The site on the DUF3991 domain-containing protein from Holdemanella posed a mixed chemical problem. It offered a strand edge with backbone groups available for hydrogen bonding, beside a hydrophobic surface bordered by charged residues, so a binder had to bury nonpolar groups without stranding polar ones.

Target sequence: MSKKFIRKSVLENVRTLSAFDYLNNYHPSLLVKNGKKDYYHREHESLHFSNGKWYWWSQGVGGTTALDYLIAVEGYDFKEACNYLASLMNISAPVVTYYHKKETKPFELPEKDKNNNLVIRYLCETRKIYREIVDYFISKGMLYQSANFRNAVFVDMMVICQHMHLSEIYLKILN

Starting 64-residue minibinder: MIIRYRDEDGETGAFPSPDDLSLLSDDNLNFAVVFNIDDDSDSPSAYLRVIAILLRRRRRRERQ

Modelled complex:
């Protein structure tokens, strides 16, 4: 990447803006309130914004910043998104929302067993759940048998979007 | 014995009631419920509630 394209100070400044604040300041008609703490995108009903974070359920991606939103949702390349945000923020300074930060802990799952045979038998025979439902959950990675204690583990693990990586990698290269 | 969900904030606890499961927020991007199949004390509705929640989360993803 060339230093001529994006200055470090520009990148640092544009990365301060959340996707919610970007939309709320510059495209408020795209935000639809959904209860006390949640908004969704008018054109992407599974794209939600809460507590300074965004998550697009239909695509399994999420993030925090407007920069990452523009790249992931609107299809901007990195340089294009940076320049666009810098211009907008310079012309009309955004009103920023304060977000309460939470500590993030590793989310750990029980180790998978070699097979799911005991769990399948139990759910189908003891709990009378249709085999098709059990098979569906297993095929989607939503159900498995744990190696320790042979528990039935129901899980929905969303891929955390790694797009902050692009902007953070670029920032590290400029440093 | 019932083992509970663990979310991004590291919250763990006892098996939640059906109402507690319906209060999962968007901040709970990761969701896991662990049932001990050697212990039949869990109600039939607990399994059905978990299945229903997971199916609803999947349908929400399909809306775009």
């Amino acid at each position: 990447m060339s230093k001529k394209f994006i200055r470090k100070s520009v990148l640092e400044n544009v990365r301060t803006l959340s996707a919610f604040d970007y939309l709320n300041n510059y495209h408020p008609s795209l935000l639809v309130k959904n209860g006390k703490k949640d908004y969704y995108h008018r054109e992407h009903e599974s794209l939600h914004f809460s507590n300074g974070k965004w998550y697009w359920w239909s695509q399994g991606v999420g993030g925090t910043t407007a920069l990452d939103y523009l790249i992931a949702v609107e299809g901007y390349d990195f340089k294009e998104a940076c320049n666009y945000l810098a211009s907008l923020m310079n012309i009309s300074a955004p009103v920023v929302t304060y977000y309460h930060k939470k500590e993030t802990k590793p989310f750990e799952l029980p180790e998978k067993d070699k097979n799911n045979n005991l769990v399948i038998r139990y759910l189908c025979e003891t709990r009378k759940i249709y085999r098709e439902i059990v098979d569906y959950f297993i095929s989607k990675g939503m159900l498995y048998q744990s190696a320790n204690f042979r528990n039935a583990v129901f899980v929905d693990m969303m891929v955390i979007c790694q797009h902050m990586h692009l902007s953070e990698i670029y920032l590290k290269i400029l440093n | 014995m019932i083992i509970r969900y663990r979310d991004e904030d590291g919250e763990t606890g006892a098996f939640p009631s059906p109402d507690d499961l319906s209060l999962l927020s968007d901040d709970n991007l990761n969701f896991a419920v662990v049932f001990n199949i050697d212990d039949d004390s869990d109600s039939p509705s607990a399994y059905l509630r978990v299945i229903a929640i997971l199916l609803r989360r999947r349908r929400r993803r399909e809306r775009q």

In the starting model, the binder's third strand paired with target residues Ala152 to Asp156, and its second helix lay across target Tyr122, Phe137 and Phe154. All structures and effects described here were computed, and none was tested experimentally. Each mutant was made from the working design, the best binder up to that point.

## Arg4Leu/Arg58Ile

The binder carrying Arg4Leu/Arg58Ile was predicted to outperform the starting design in binding, and became the working design. On the first strand, Leu4 reached target Phe107, whereas arginine had lacked a steady partner. On the second helix, Ile58 gave up a hydrogen bond to target Tyr136 but still packed against it, and added target Met142. Removing a positive charge near target Lys140 may also have helped.

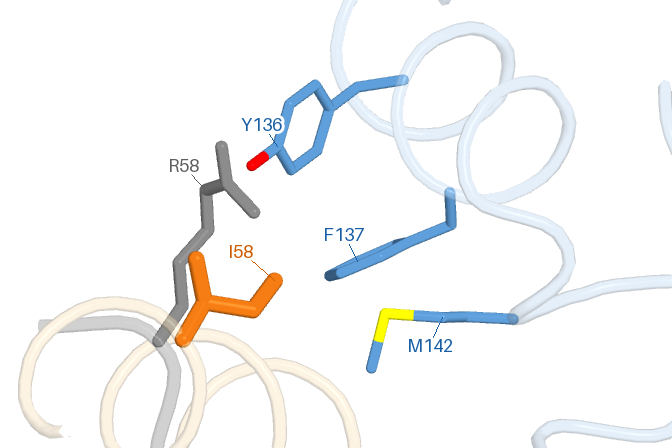
Arg58Ile is shown with the old side chain in gray, the new one in orange, and target Tyr136, Phe137 and Met142 in blue. In every panel, a dashed line is a polar contact in that particular model; the text follows the consensus of the predictions, so the two can differ.

## Phe31Ala/Ile51Leu

With Phe31Ala/Ile51Leu, predicted affinity fell. On the third strand, Ala31 kept its backbone pairing with target Asp156 but lost the packing that phenylalanine had supplied. Helical Leu51 exchanged target Ile133 for Phe154. Either the missing ring or the altered branching could have loosened the fit.

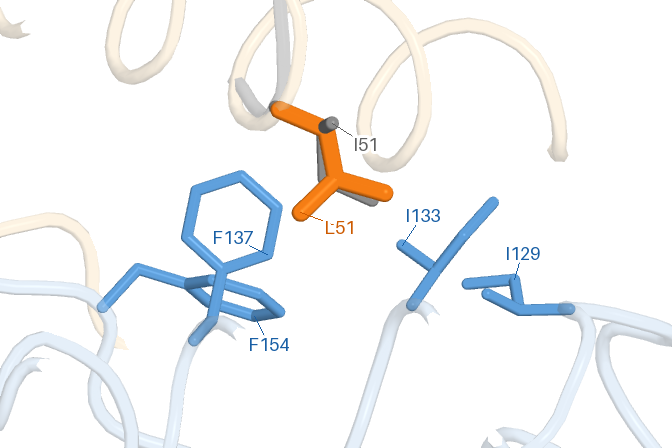
Ile51Leu is shown with target Ile129, Ile133, Phe137 and Phe154.

## Asp9Lys/Leu23Met

What Asp9Lys/Leu23Met did was leave computed binding about as it was, and the changes were not retained. Reversing the charge at loop position 9 removed a salt bridge to target Lys4, while Met23, on the first helix, lost leucine's marginal contact with target Ile6 and Leu11. These interactions apparently contributed little.

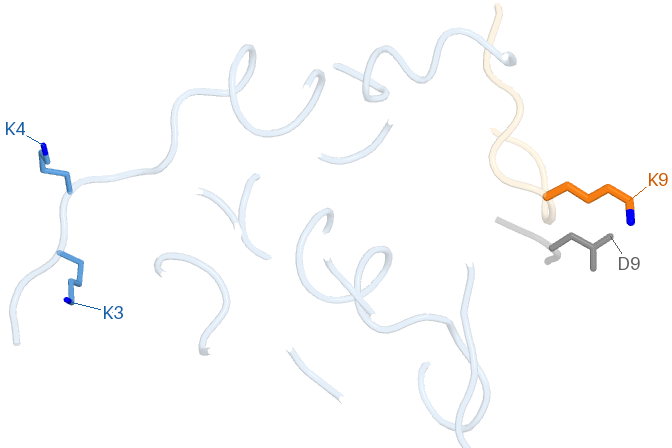
Asp9Lys is shown with target Lys3 and Lys4.

## Asp38Asn/Arg57Thr

When Asp38Asn/Arg57Thr was introduced, the predicted result was impaired binding. Loop residue 38 traded its salt bridge with target Arg150 for a hydrogen bond to the backbone of target Phe149. Helical Thr57 only grazed target Asp156, arginine's former charge partner. The lost ion pairs offered a likely explanation, although binder Asn36 and Ile37 also lost hydrogen bonds.

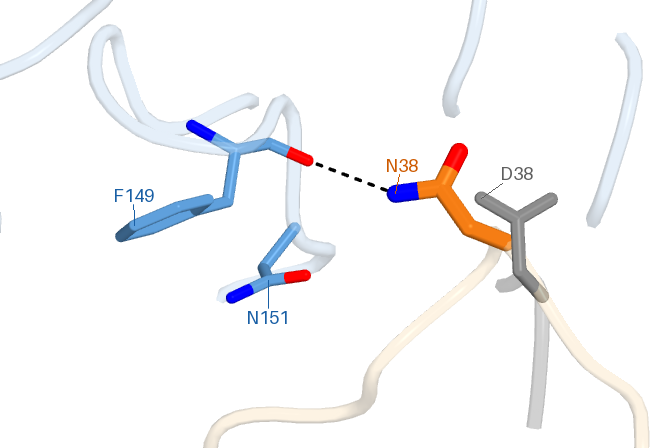
Asp38Asn is shown with target Phe149 and Asn151.

## Gly13Val/Asn30Leu

For Gly13Val/Asn30Leu, binding was expected to fall sharply. The mutant could not be placed reliably on the target, so its contacts were unknown. On the third strand, Asn30 had hydrogen-bonded to the backbone of target Val159, which a leucine side chain cannot do. Gly13 had made no steady contact, but valine there might have disturbed the binder's second strand.

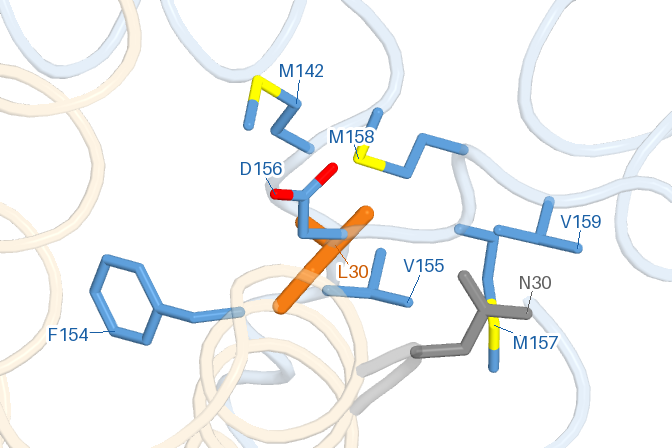
Asn30Leu is shown with target Met142 and the stretch from Phe154 to Val159.

## Ile37Tyr/Asp38Ala

The binder carrying Ile37Tyr/Asp38Ala was predicted to bind far less well than the working design. Tyr37 still hydrogen-bonded to target Arg150, but lost isoleucine's backbone-to-backbone pairing there and its contact with target Leu118. Ala38 abandoned the Arg150 salt bridge, and binder Asn36 lost its hydrogen bonds to target Phe149 and Asn151, suggesting that the whole segment had been unseated.

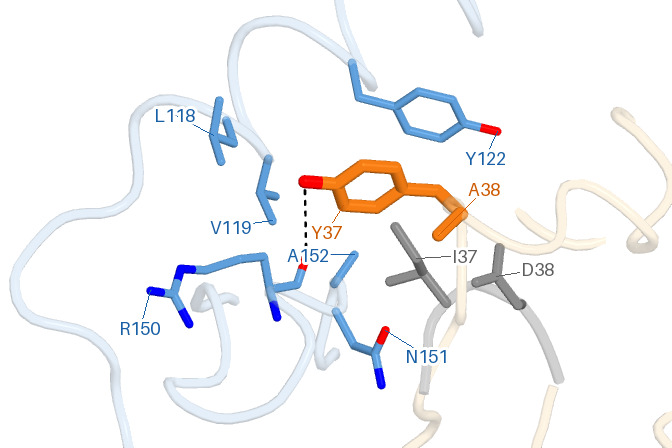
Ile37Tyr/Asp38Ala is shown with target Leu118, Tyr122, Arg150 and Asn151.

## Phe35Tyr/Ile37Pro

With Phe35Tyr/Ile37Pro, modelled affinity fell steeply. Tyr35 preserved the strand's contacts with target Ala152 and Phe154. Pro37, lacking an amide hydrogen, lost the backbone bond to target Arg150 and no longer reached target Leu118, while binder Asn36 again lost its hydrogen bonds. Proline was thus the likelier cause, though it was not tested alone.

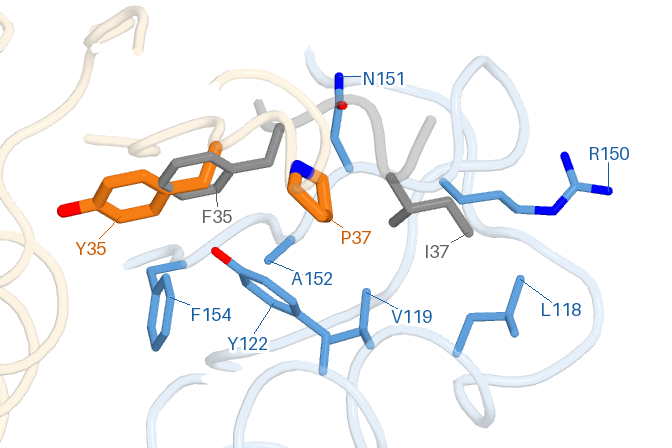
Phe35Tyr/Ile37Pro is shown with target Leu118, Tyr122, Arg150, Ala152 and Phe154.

## Leu4Phe/Val33Ile/Arg57Asn

The effect of Leu4Phe/Val33Ile/Arg57Asn was to reduce predicted binding. Phe4 still met target Phe107, and Ile33 kept the strand pairing with target Phe154. Asn57 replaced the salt bridge to target Asp156 with a hydrogen bond, plausibly a weaker link. Binder Ala32 and Val34 also slipped off target Val155 and Pro110, respectively.

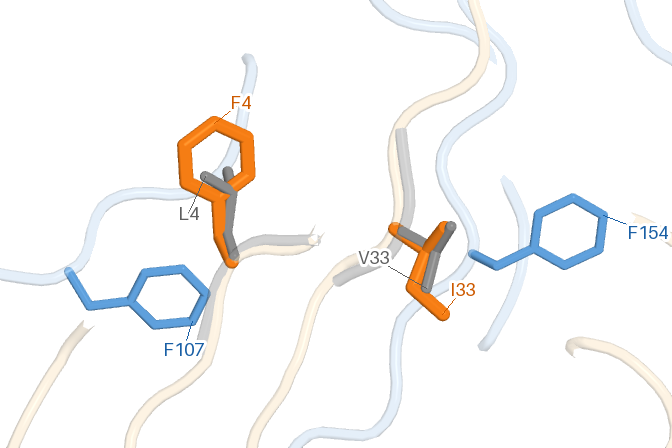
Leu4Phe and Val33Ile are shown with target Phe107 and Phe154.

## Thr12Leu/Asp26Val

When Thr12Leu/Asp26Val was introduced, the computed verdict was weaker binding. On the second strand, Leu12 rested against target Phe107 as threonine had, while helical Val26 lost a faint contact with target Phe78 and Lys79. The cost may have been indirect, since the binder shifted, its Arg6 leaving target Phe107 and its Val34 leaving target Pro110.

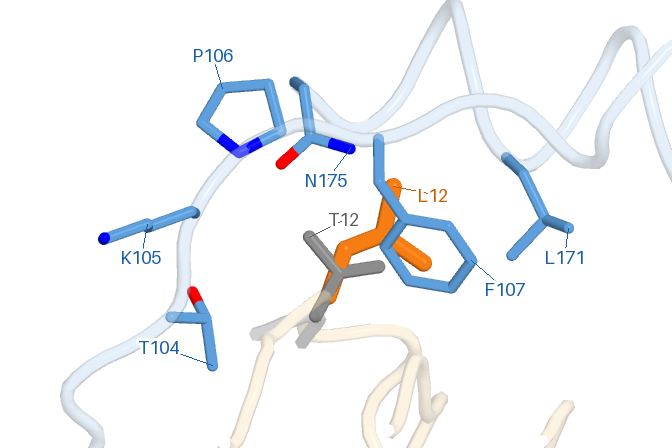
Thr12Leu is shown with target Thr104, Lys105, Pro106 and Phe107.

## Phe15Tyr/Ser22Glu/Pro44Asp

For Phe15Tyr/Ser22Glu/Pro44Asp, binding was expected to rise, and this mutant became the working design. Early in the second helix, Asp44 formed a salt bridge with target Arg127, which proline had only brushed. Neither Tyr15 nor Glu22 held a target contact, so the new ion pair was the simplest explanation, although binder Ile58 also gained packing against target Phe137.

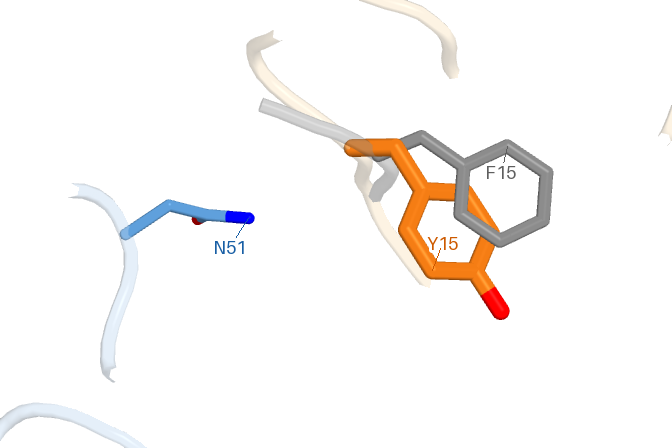
Phe15Tyr is shown with target Asn51.

## Tyr5Phe/Pro16Leu/Arg57Tyr

The binder carrying Tyr5Phe/Pro16Leu/Arg57Tyr underperformed the working design in predicted binding. Strand position 5 still only skimmed target Phe107, and loop position 16 remained without a partner. Tyr57 lay against target Asp156 but could not complement its charge, again implicating that salt bridge. Binder Asn30 also lost its hydrogen bond to target Val159.

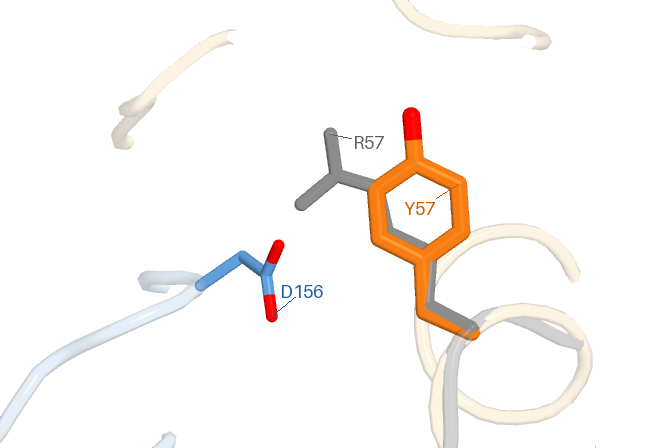
Arg57Tyr is shown with target Asp156.

## Tyr47Val/Arg61Lys

With Tyr47Val/Arg61Lys, both on the second helix, predicted affinity dropped. Tyr47 had spanned target Tyr122, Leu123, Arg127 and Phe154, whereas the smaller valine reached only Arg127 and Ile129. Lys61 preserved the salt bridge to target Asp156 but lost contact with target Met158. Reduced packing therefore seemed more to blame than charge.

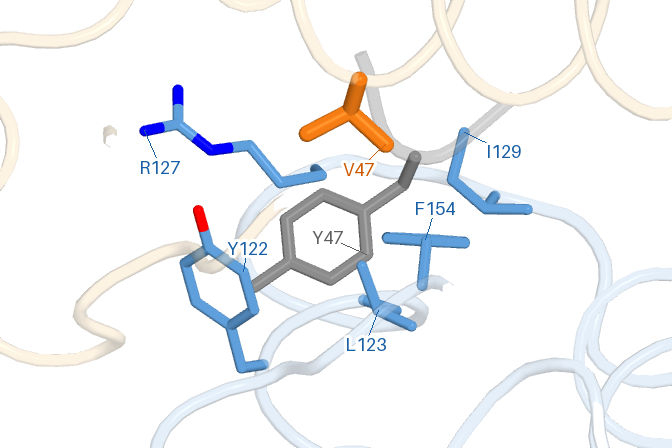
Tyr47Val is shown with target Tyr122, Leu123, Arg127, Ile129 and Phe154.

## Leu23Gln/Asp27Leu

What Leu23Gln/Asp27Leu did was boost modelled binding, and both changes entered the working design. Where Leu23 had lacked a steady partner, Gln23 packed against target Phe5, Ile6, Leu11 and Phe78 and hydrogen-bonded to the Ile6 backbone. Loop residue 27, formerly just touching target Met158, now met target Phe5 and Phe78, a surface chemically better suited to leucine than to aspartate. Binder Asp7 also gained a salt bridge to target Lys4. This broader interface probably explained the gain.

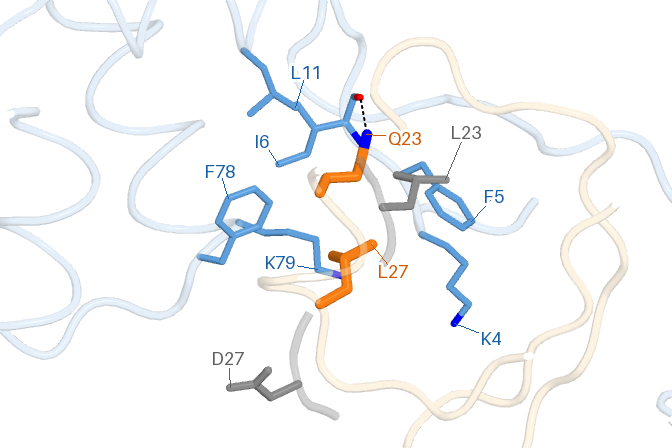
Leu23Gln/Asp27Leu is shown with target Lys4, Phe5, Ile6, Leu11 and Phe78.

## Gly13Ile/Ala32Pro

When Gly13Ile/Ala32Pro was introduced, binding was predicted to be severely impaired. Ile13, like glycine, held no target contact. Residue 32 moved from target Val155 to Phe107 and Leu109, and the binder's first strand lost packing at target Lys4 and Phe107. Proline may have distorted the pairing strand, but bulk at position 13 remained another possible cause.

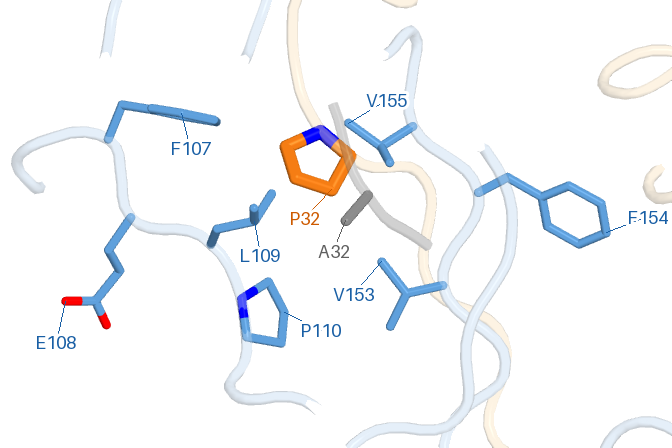
Ala32Pro is shown with target Phe107, Leu109, Pro110 and Val155.

## Asn30Pro/Asp42Ile

For Asn30Pro/Asp42Ile, binding was expected to fall greatly. Pro30 lay against target Met158 and Val159 without asparagine's hydrogen bonds to their backbone, and binder Tyr5 and Asp7 withdrew from target Lys4. Because loop residue Ile42 retained its backbone bond to target Arg127, position 30 was the more probable source of the loss.

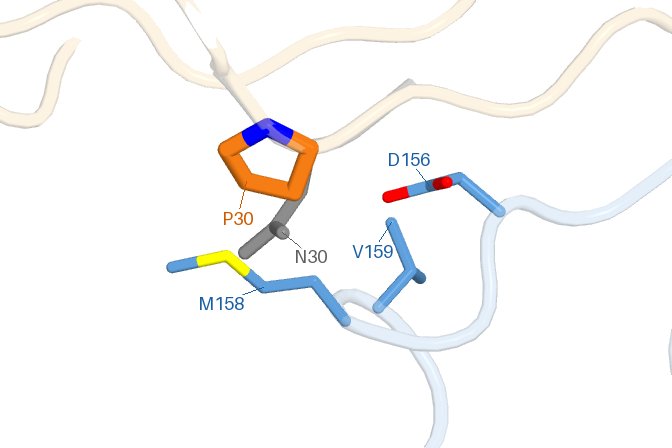
Asn30Pro is shown with target Asp156, Met158 and Val159.

## Leu4His/Asp19Asn

The binder carrying Leu4His/Asp19Asn was predicted to bind less well than the working design. His4 packed against target Phe107, which leucine by then touched only lightly, so that contact did not explain the decline. More plausibly, the cost came from loop residue 19 leaving target Lys8, and from binder Tyr5 and Asp7 leaving target Lys4.

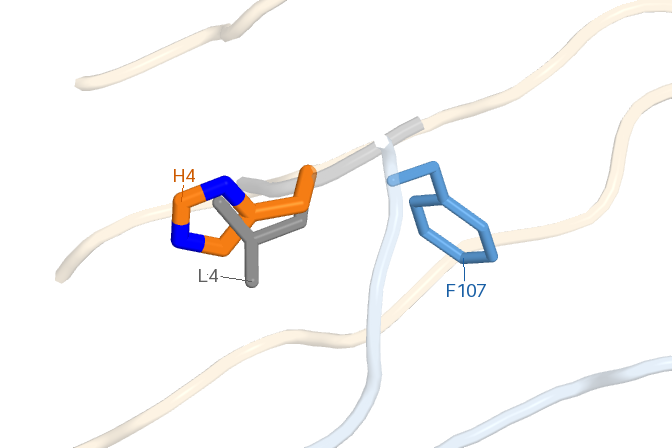
Leu4His is shown with target Phe107.

## Requirements of the site

The best design combined Arg4Leu/Arg58Ile, Phe15Tyr/Ser22Glu/Pro44Asp and Leu23Gln/Asp27Leu. It was predicted to bind far better than the start, with a confidently modelled interface.

Final sequence: MIILYRDEDGETGAYPSPDDLEQLSDLNLNFAVVFNIDDDSDSDSAYLRVIAILLRRIRRRERQ

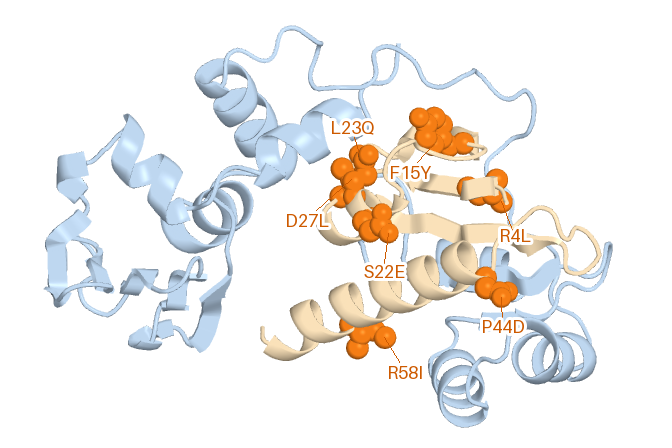
The final complex is shown with the target in pale blue, the binder in pale orange, and side chains differing from the start as orange spheres.

Because changes always came in groups and the binder generally shifted with them, preferences at single positions remained inferences. The predictions favored an intact binder strand along target Ala152 to Asp156, secured by a hydrogen-bonding Asn30 at one end and by Asn36, aliphatic Ile37 and acidic Asp38 at the other. On the binder's second helix, they favored a large aromatic at 47 and aliphatic residues at 51, 54 and 58 over the hydrophobic surface, with aspartate at 44 facing target Arg127 and arginines at 57 and 61 facing target Asp156. The target patch around Phe5 and Phe78 was best served by binder Gln23 and Leu27, which combined a hydrogen bond with nonpolar cover.

The predictions argued against proline at binder positions 30, 32 or 37, bulk in place of Gly13, a small side chain at 47, and loss of charge at 38 or 57.